The binding site on this HTH gntR-type domain-containing protein poses a problem of mixed chemistry: hydrophobic side chains lie among acidic and basic ones, across both helices and loops. Covering nonpolar surface is generally favorable, but taking water away from a charged group has a cost. All structures and outcomes here come from computer prediction, and none has been confirmed by experiment.

Target sequence: MNEILKQDKSIYLQISEMIENDILRNVLLEEEKVPSTNELAKFLKINPATAAKGINLLVEAGILYKKRGIGMFVAQGAKKAVKTKRKNAFYENYIKSLLTEAASLGIAEEELIEMIRGKF

Starting design, an 82-residue minibinder: SNEEKEQKYQQKYAGLKQKVRENENKIRQATRKIFKILVDGDDSEGAKKTIKELLKIIKKGEKKVKKYRALVEQLIDDHNAQ

This is the structural model for those sequences.
Amino acid sequence: MNEILKQDKSIYLQISEMIENDILRNVLLEEEKVPSTNELAKFLKINPATAAKGINLLVEAGILYKKRGIGMFVAQGAKKAVKTKRKNAFYENYIKSLLTEAASLGIAEEELIEMIRGKF
Amino acid sequence: SNEEKEQKYQQKYAGLKQKVRENENKIRQATRKIFKILVDGDDSEGAKKTIKELLKIIKKGEKKVKKYRALVEQLIDDHNAQ
């Protein structure tokens, strides 16, 4: 939540991703109360409507849920759901373009594997 | 010997990765403290000062993570150039 992602994507999508990252990194734990939309907007110095739009994507996806009159909470199973979503997109967002560029540069499969080996 | 070189490489690699993990944990803990202040709704000047200090800790930790990750990559590159 403490980094500003200055890219071509909409700010509300960036807010949604920041919250997902915090869940993945155990900054926000499952069933834990999350700061309100207004508190997050004030902390991030963004328009409350934009923050609400980003947060509502997570509510609609079942990653966050609201308790009427109490606040907003991380859903049970949210971390696994976010992780699964990110892994399913990983090939399309990173591997596919890696393979395309490797092909255009004539990088053989074995050479590509060796570039990756030991980098974890 | 090659076994001694590999052992020293693995020890240095593990040490640098531990430095990365330590600083990531500091960032995580500081961020969690900020969120607890926000959830509690504490708008006092003391809370604002505490958040400011926690943001400095996060920024310092981020710089250290970047530094140590770069050192890990350099170590791997040097090892693979053998």

Each variant makes one change to the incumbent, the best design so far, and is compared with it. A change carries forward only if its variant becomes the incumbent.

Q: Binder Y13, in helix 1, hydrogen-bonds to the backbone of target F120. How does Y13K fare?

A: It ranks higher and becomes the incumbent. K13 has no lasting contact with the target, but binder N80 gains a hydrogen bond to the backbone of target G118. The benefit may be indirect, since contacts at position 13 do not explain it.

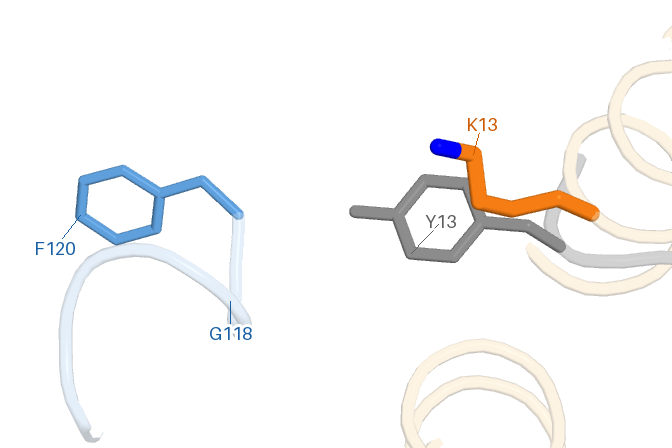
Y13K is shown with target G118 and F120, with the old side chain gray, the new one orange and target residues blue. Throughout, dashed lines are the polar contacts of just the one model drawn; only those that persist from model to model count as bonds in the text.

Q: Binder N80, in helix 2, now bonds to the backbone of target G118. What does N80S do?

A: The ranking holds about level, and the incumbent stays. S80 hydrogen-bonds to target K119 instead, so one polar contact probably substitutes for another.

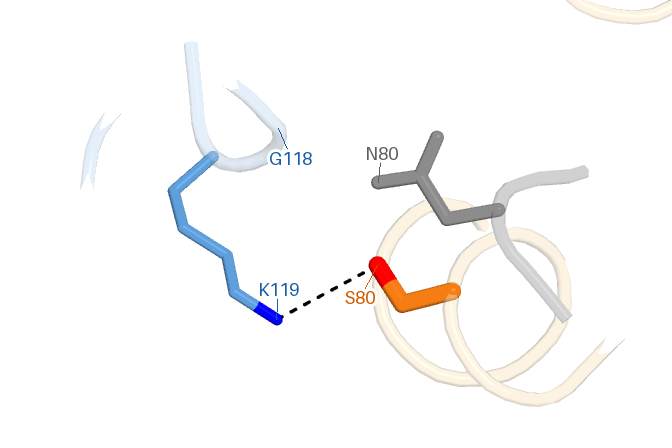
N80S is shown with target G118 and K119.

Q: Binder R28, in helix 1, rests against target N26 and V27. What follows from R28G?

A: The variant underperforms in silico. G28 only grazes V27. Removing the side chain likely costs packing against this loop, and glycine may also loosen the helix.

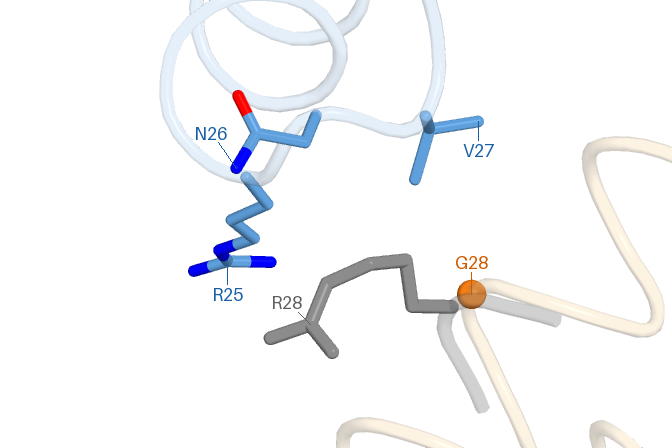
R28G is shown with target R25, N26 and V27.

Q: Binder R32, in helix 1, hydrogen-bonds to the backbone of target V27, lies against V27 and L29, and forms a salt bridge with target E32. How does R32F compare?

A: It ranks far lower, and the binder can no longer be placed with confidence. Phenylalanine offers neither a positive charge nor a side-chain hydrogen-bond donor, which probably accounts for the loss.

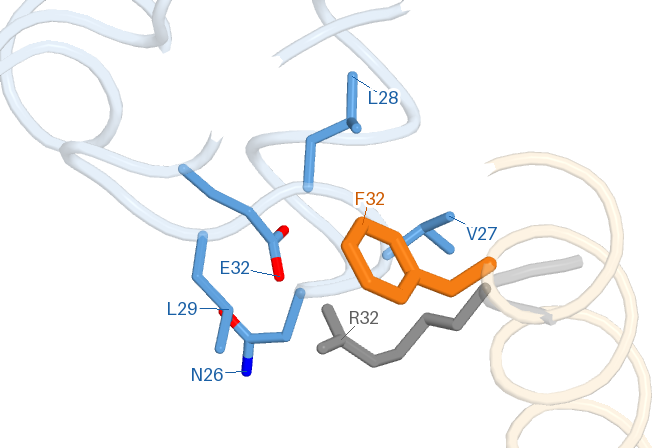
R32F is laid onto the earlier design's pose, beside target V27, L29 and E32.

Q: What happens when R32W replaces the same arginine, the partner of target V27, L29 and E32?

A: The modelled interface deteriorates sharply, with no reliable binding arrangement. Tryptophan can donate a hydrogen bond, but its rigid, neutral ring seems unable to match arginine's reach and charge.

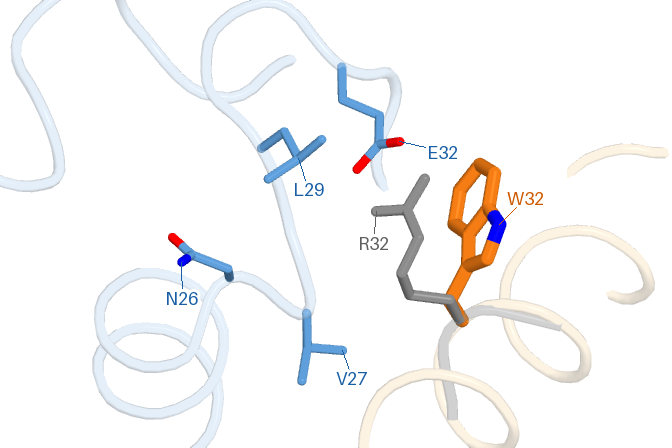
R32W is laid onto the earlier design's pose, beside target V27, L29 and E32.

Q: Binder R28 lies along target N26 and V27. How does R28K rank?

A: It roughly ties with the incumbent, which stays. K28 covers the same residues. Together with the glycine result, this suggests that a long side chain matters here more than arginine's particular tip.

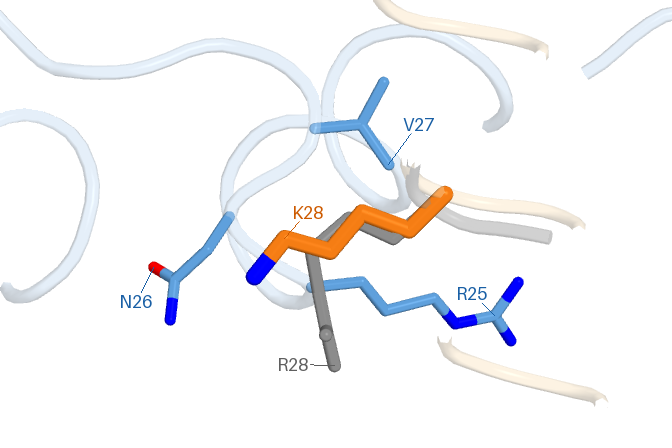
R28K is shown with target R25, N26 and V27.

Q: Binder V39, in helix 1, sits against target K33, V34 and P35. What is the effect of V39D?

A: The variant underperforms badly in silico, and its position on the target is uncertain. Despite the nearby lysine, this spot probably buries the aspartate against nonpolar atoms without repaying the loss of water.

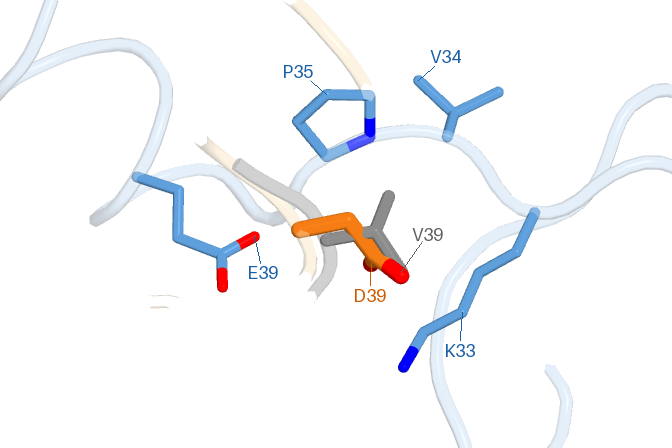
V39D is shown with target K33, V34, P35 and E39.

Q: Binder L38, in helix 1, contacts target P35 and F43. Where does L38A land?

A: It ranks much lower, and the prediction settles on no trustworthy complex. Alanine is likely too short to fill the hydrophobic space by the two rings.

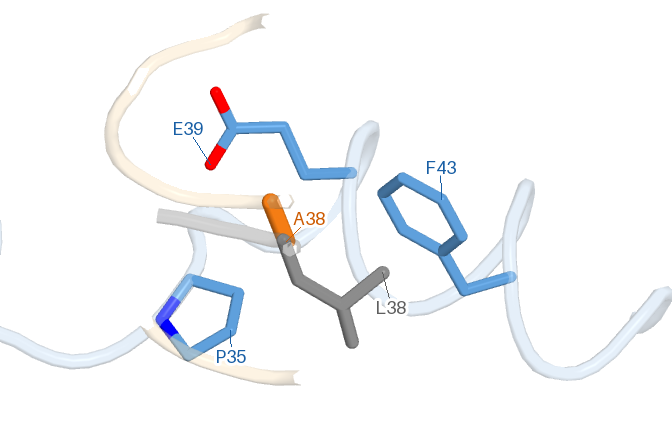
L38A is shown with target P35, E39 and F43.

Q: Binder T31, in helix 1, touches target V27. What does T31K do?

A: The modelled interface improves, and this variant becomes the incumbent. K31 keeps the V27 contact and adds a salt bridge with target D22. That pairing appears to outweigh the like charge of target R25 nearby.

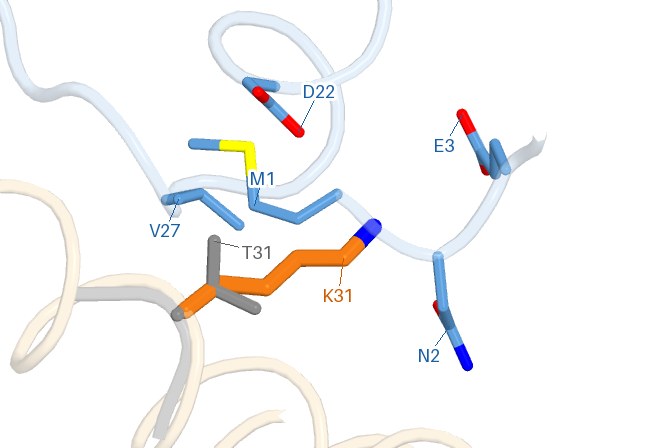
T31K is shown with target M1, D22 and V27.

Q: Binder K31 pairs with target D22, touches V27 and sits near R25. How does K31R fare?

A: There is little difference, so lysine stays. R31 keeps the salt bridge and V27 contact without the close approach to R25. Elsewhere, binder F35 loses a contact with target M1, and binder D43 is no longer close to target E39. Either positive side chain seems to satisfy D22.

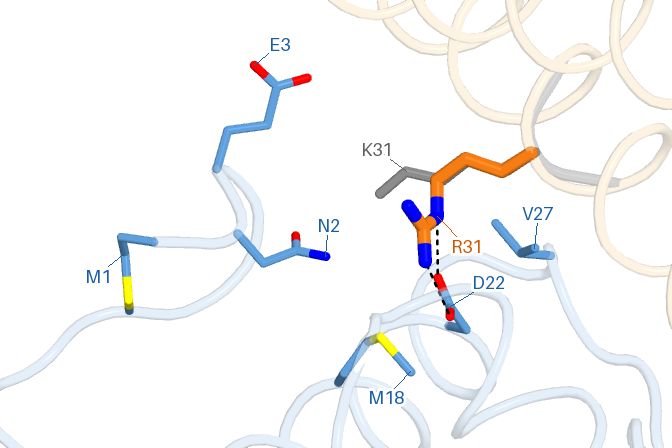
K31R is shown with target M1, M18, D22 and V27.

Q: What if K31I replaces that lysine beside target D22, R25 and V27?

A: The variant ranks far lower. I31 still meets V27 but cannot pair with D22. Binder D43 also loses a salt bridge to target K42, while binder L55 gains contact with target F43. The added packing apparently cannot make up for the lost charge pairs.

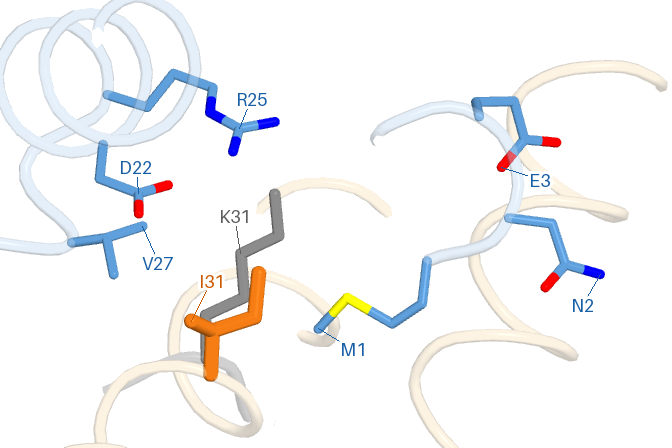
K31I is shown with target D22, R25 and V27.

Q: Binder I76, in helix 2, leans on target K119. What comes of I76V?

A: The ranking is essentially unchanged, and the incumbent stays. V76 still reaches K119, so isoleucine's extra carbon seems to add little.

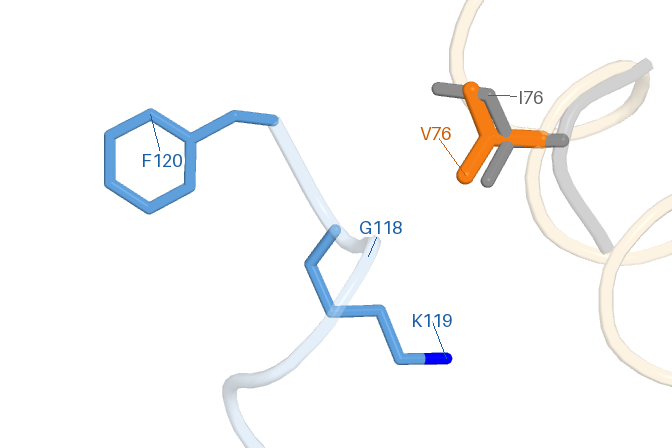
I76V is shown with target G118, K119 and F120.

Q: Binder E62, in helix 2, lightly brushes target N2 and E3. How does E62N compare?

A: It underperforms in silico. N62 makes no persistent target contact, and binder L55 gains one with target F43. These small differences do not clearly explain the decline.

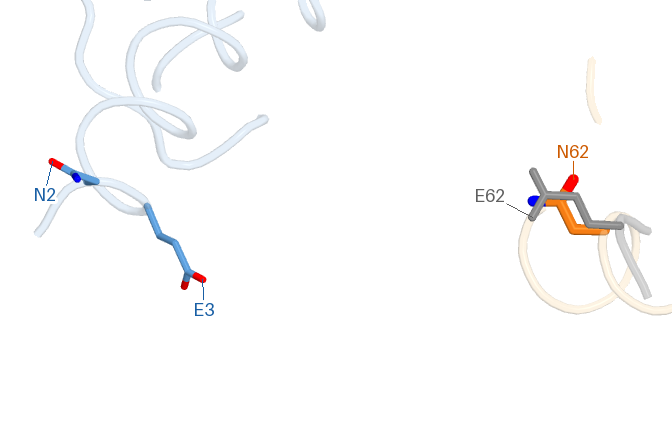
E62N is shown with target N2 and E3.

Q: Binder F35, in helix 1, nestles among target M1, D22, V27, L28 and P35. What follows from F35A?

A: The modelled interface deteriorates. A35 only skims M1, L28 and P35, probably leaving empty much of the space that the ring fills.

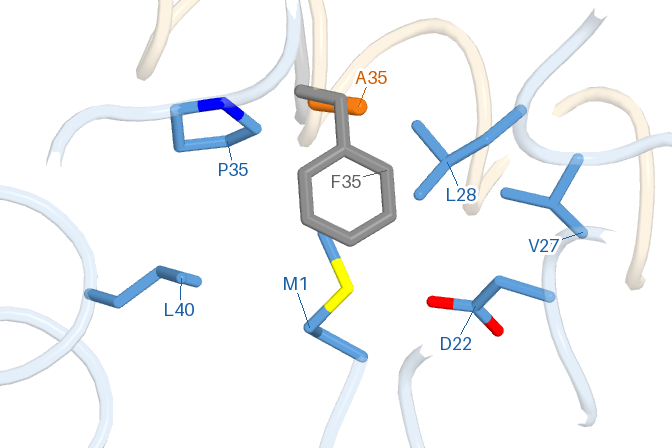
F35A is shown with target M1, D22, V27, L28 and P35.

Q: Binder R32 engages target V27, L29 and E32. How does R32H rank?

A: It ranks far lower, and the binder shifts on the target. H32 hydrogen-bonds to both the V27 backbone and E32, but the salt bridge and packing are gone. Taken with the phenylalanine and tryptophan results, this suggests that the position needs length and charge as well as hydrogen bonds.

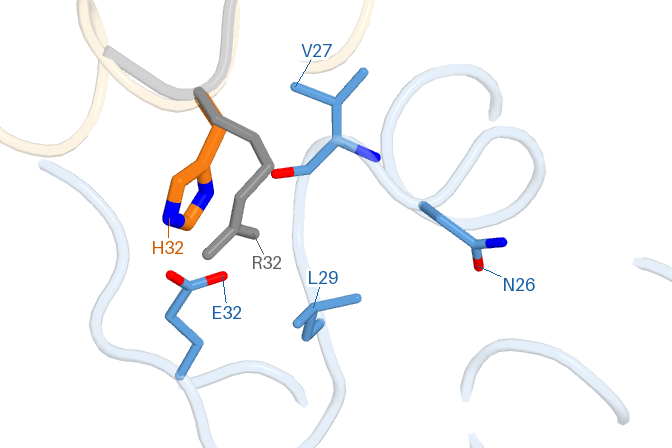
R32H is shown with target N26, V27, L29 and E32.

Q: Binder D43, in a loop, forms a salt bridge with target K42 and lies near the like charge of target E39. What does D43E do?

A: The two designs come out about even, so aspartate stays. E43 keeps the bridge and avoids E39, which suggests that this repulsion costs little.

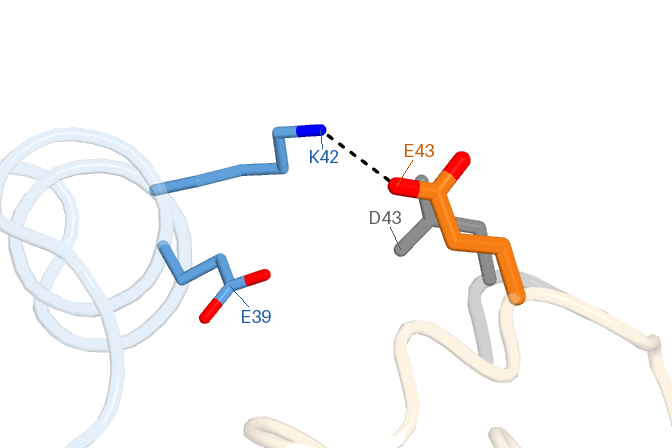
D43E is shown with target E39 and K42.

Q: The ring of binder F35 meets target M1, D22, V27, L28 and P35. What is the effect of F35Y?

A: The variant outperforms the incumbent in silico and replaces it. Y35 keeps these contacts except M1 and adds a hydrogen bond to D22. Tyrosine likely suits the spot because its ring covers the nonpolar residues while its hydroxyl serves the neighboring acid.

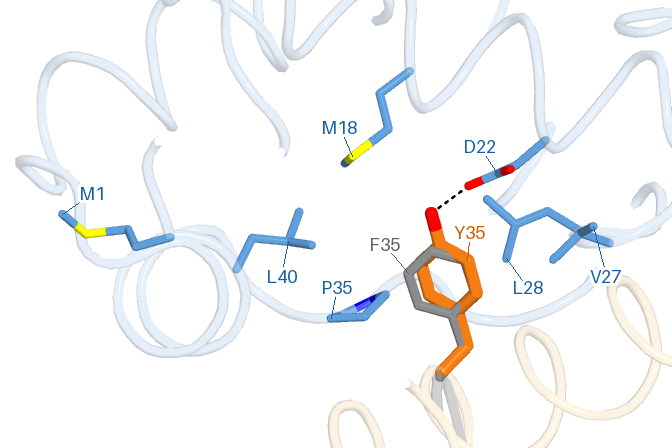
F35Y is shown with target M1, D22, V27, L28 and P35.

Q: Binder K17, in helix 1, makes glancing contact with target F120. How does K17M fare?

A: The ranking hardly moves, and the incumbent stays. M17 finds no steady partner on the target, so this position is probably peripheral.

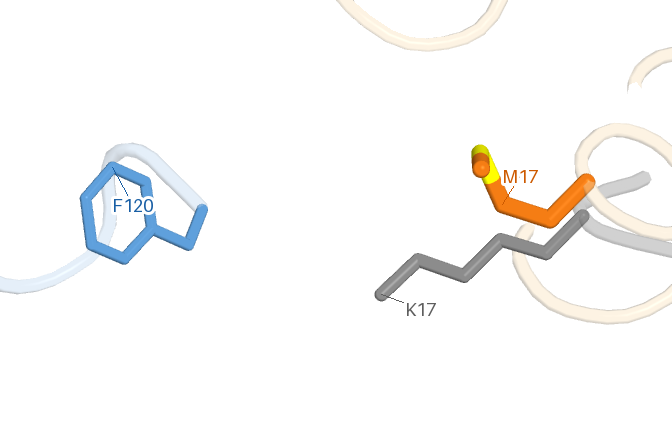
K17M is shown with target F120.

The best design overall carries Y13K, T31K and F35Y. It ranks far higher than the start, and its interface is predicted with confidence.

Final sequence: SNEEKEQKYQQKKAGLKQKVRENENKIRQAKRKIYKILVDGDDSEGAKKTIKELLKIIKKGEKKVKKYRALVEQLIDDHNAQ

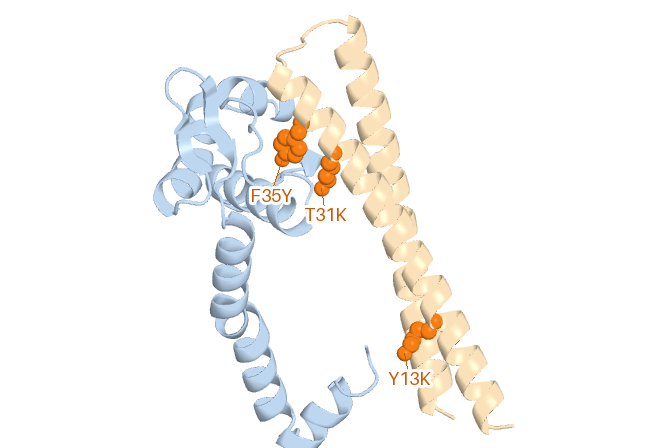
The final complex is shown with the target pale blue, the binder pale orange and the side chains that differ from the start as orange spheres.

The predictions favor a binder whose first helix carries the interface, with hydrophobic and charged residues each matched to their partners. Binder L38 and V39 supply nonpolar bulk around target P35, with L38 also reaching target F43. Binder I34 and I51 contact F43 too, though no variant tests them. Binder position 35 does best with tyrosine, which covers target V27, L28 and P35 while bonding to D22. Position 31 favors lysine or arginine to pair with that same acid. Position 32 favors arginine, which links the target's V27 backbone and E32, and position 28 favors a long side chain such as arginine or lysine.

The edges are more tolerant: binder positions 17, 43, 76 and 80 accept the changes tried, and lysine ranks above tyrosine at 13 without a steady contact of its own. The predictions disfavor stripping the side chain back at binder 28, 35 or 38, placing an acid at 39, exchanging the charge at 31 for a hydrophobic group, putting an aromatic ring at 32 and, for unclear reasons, using asparagine at 62.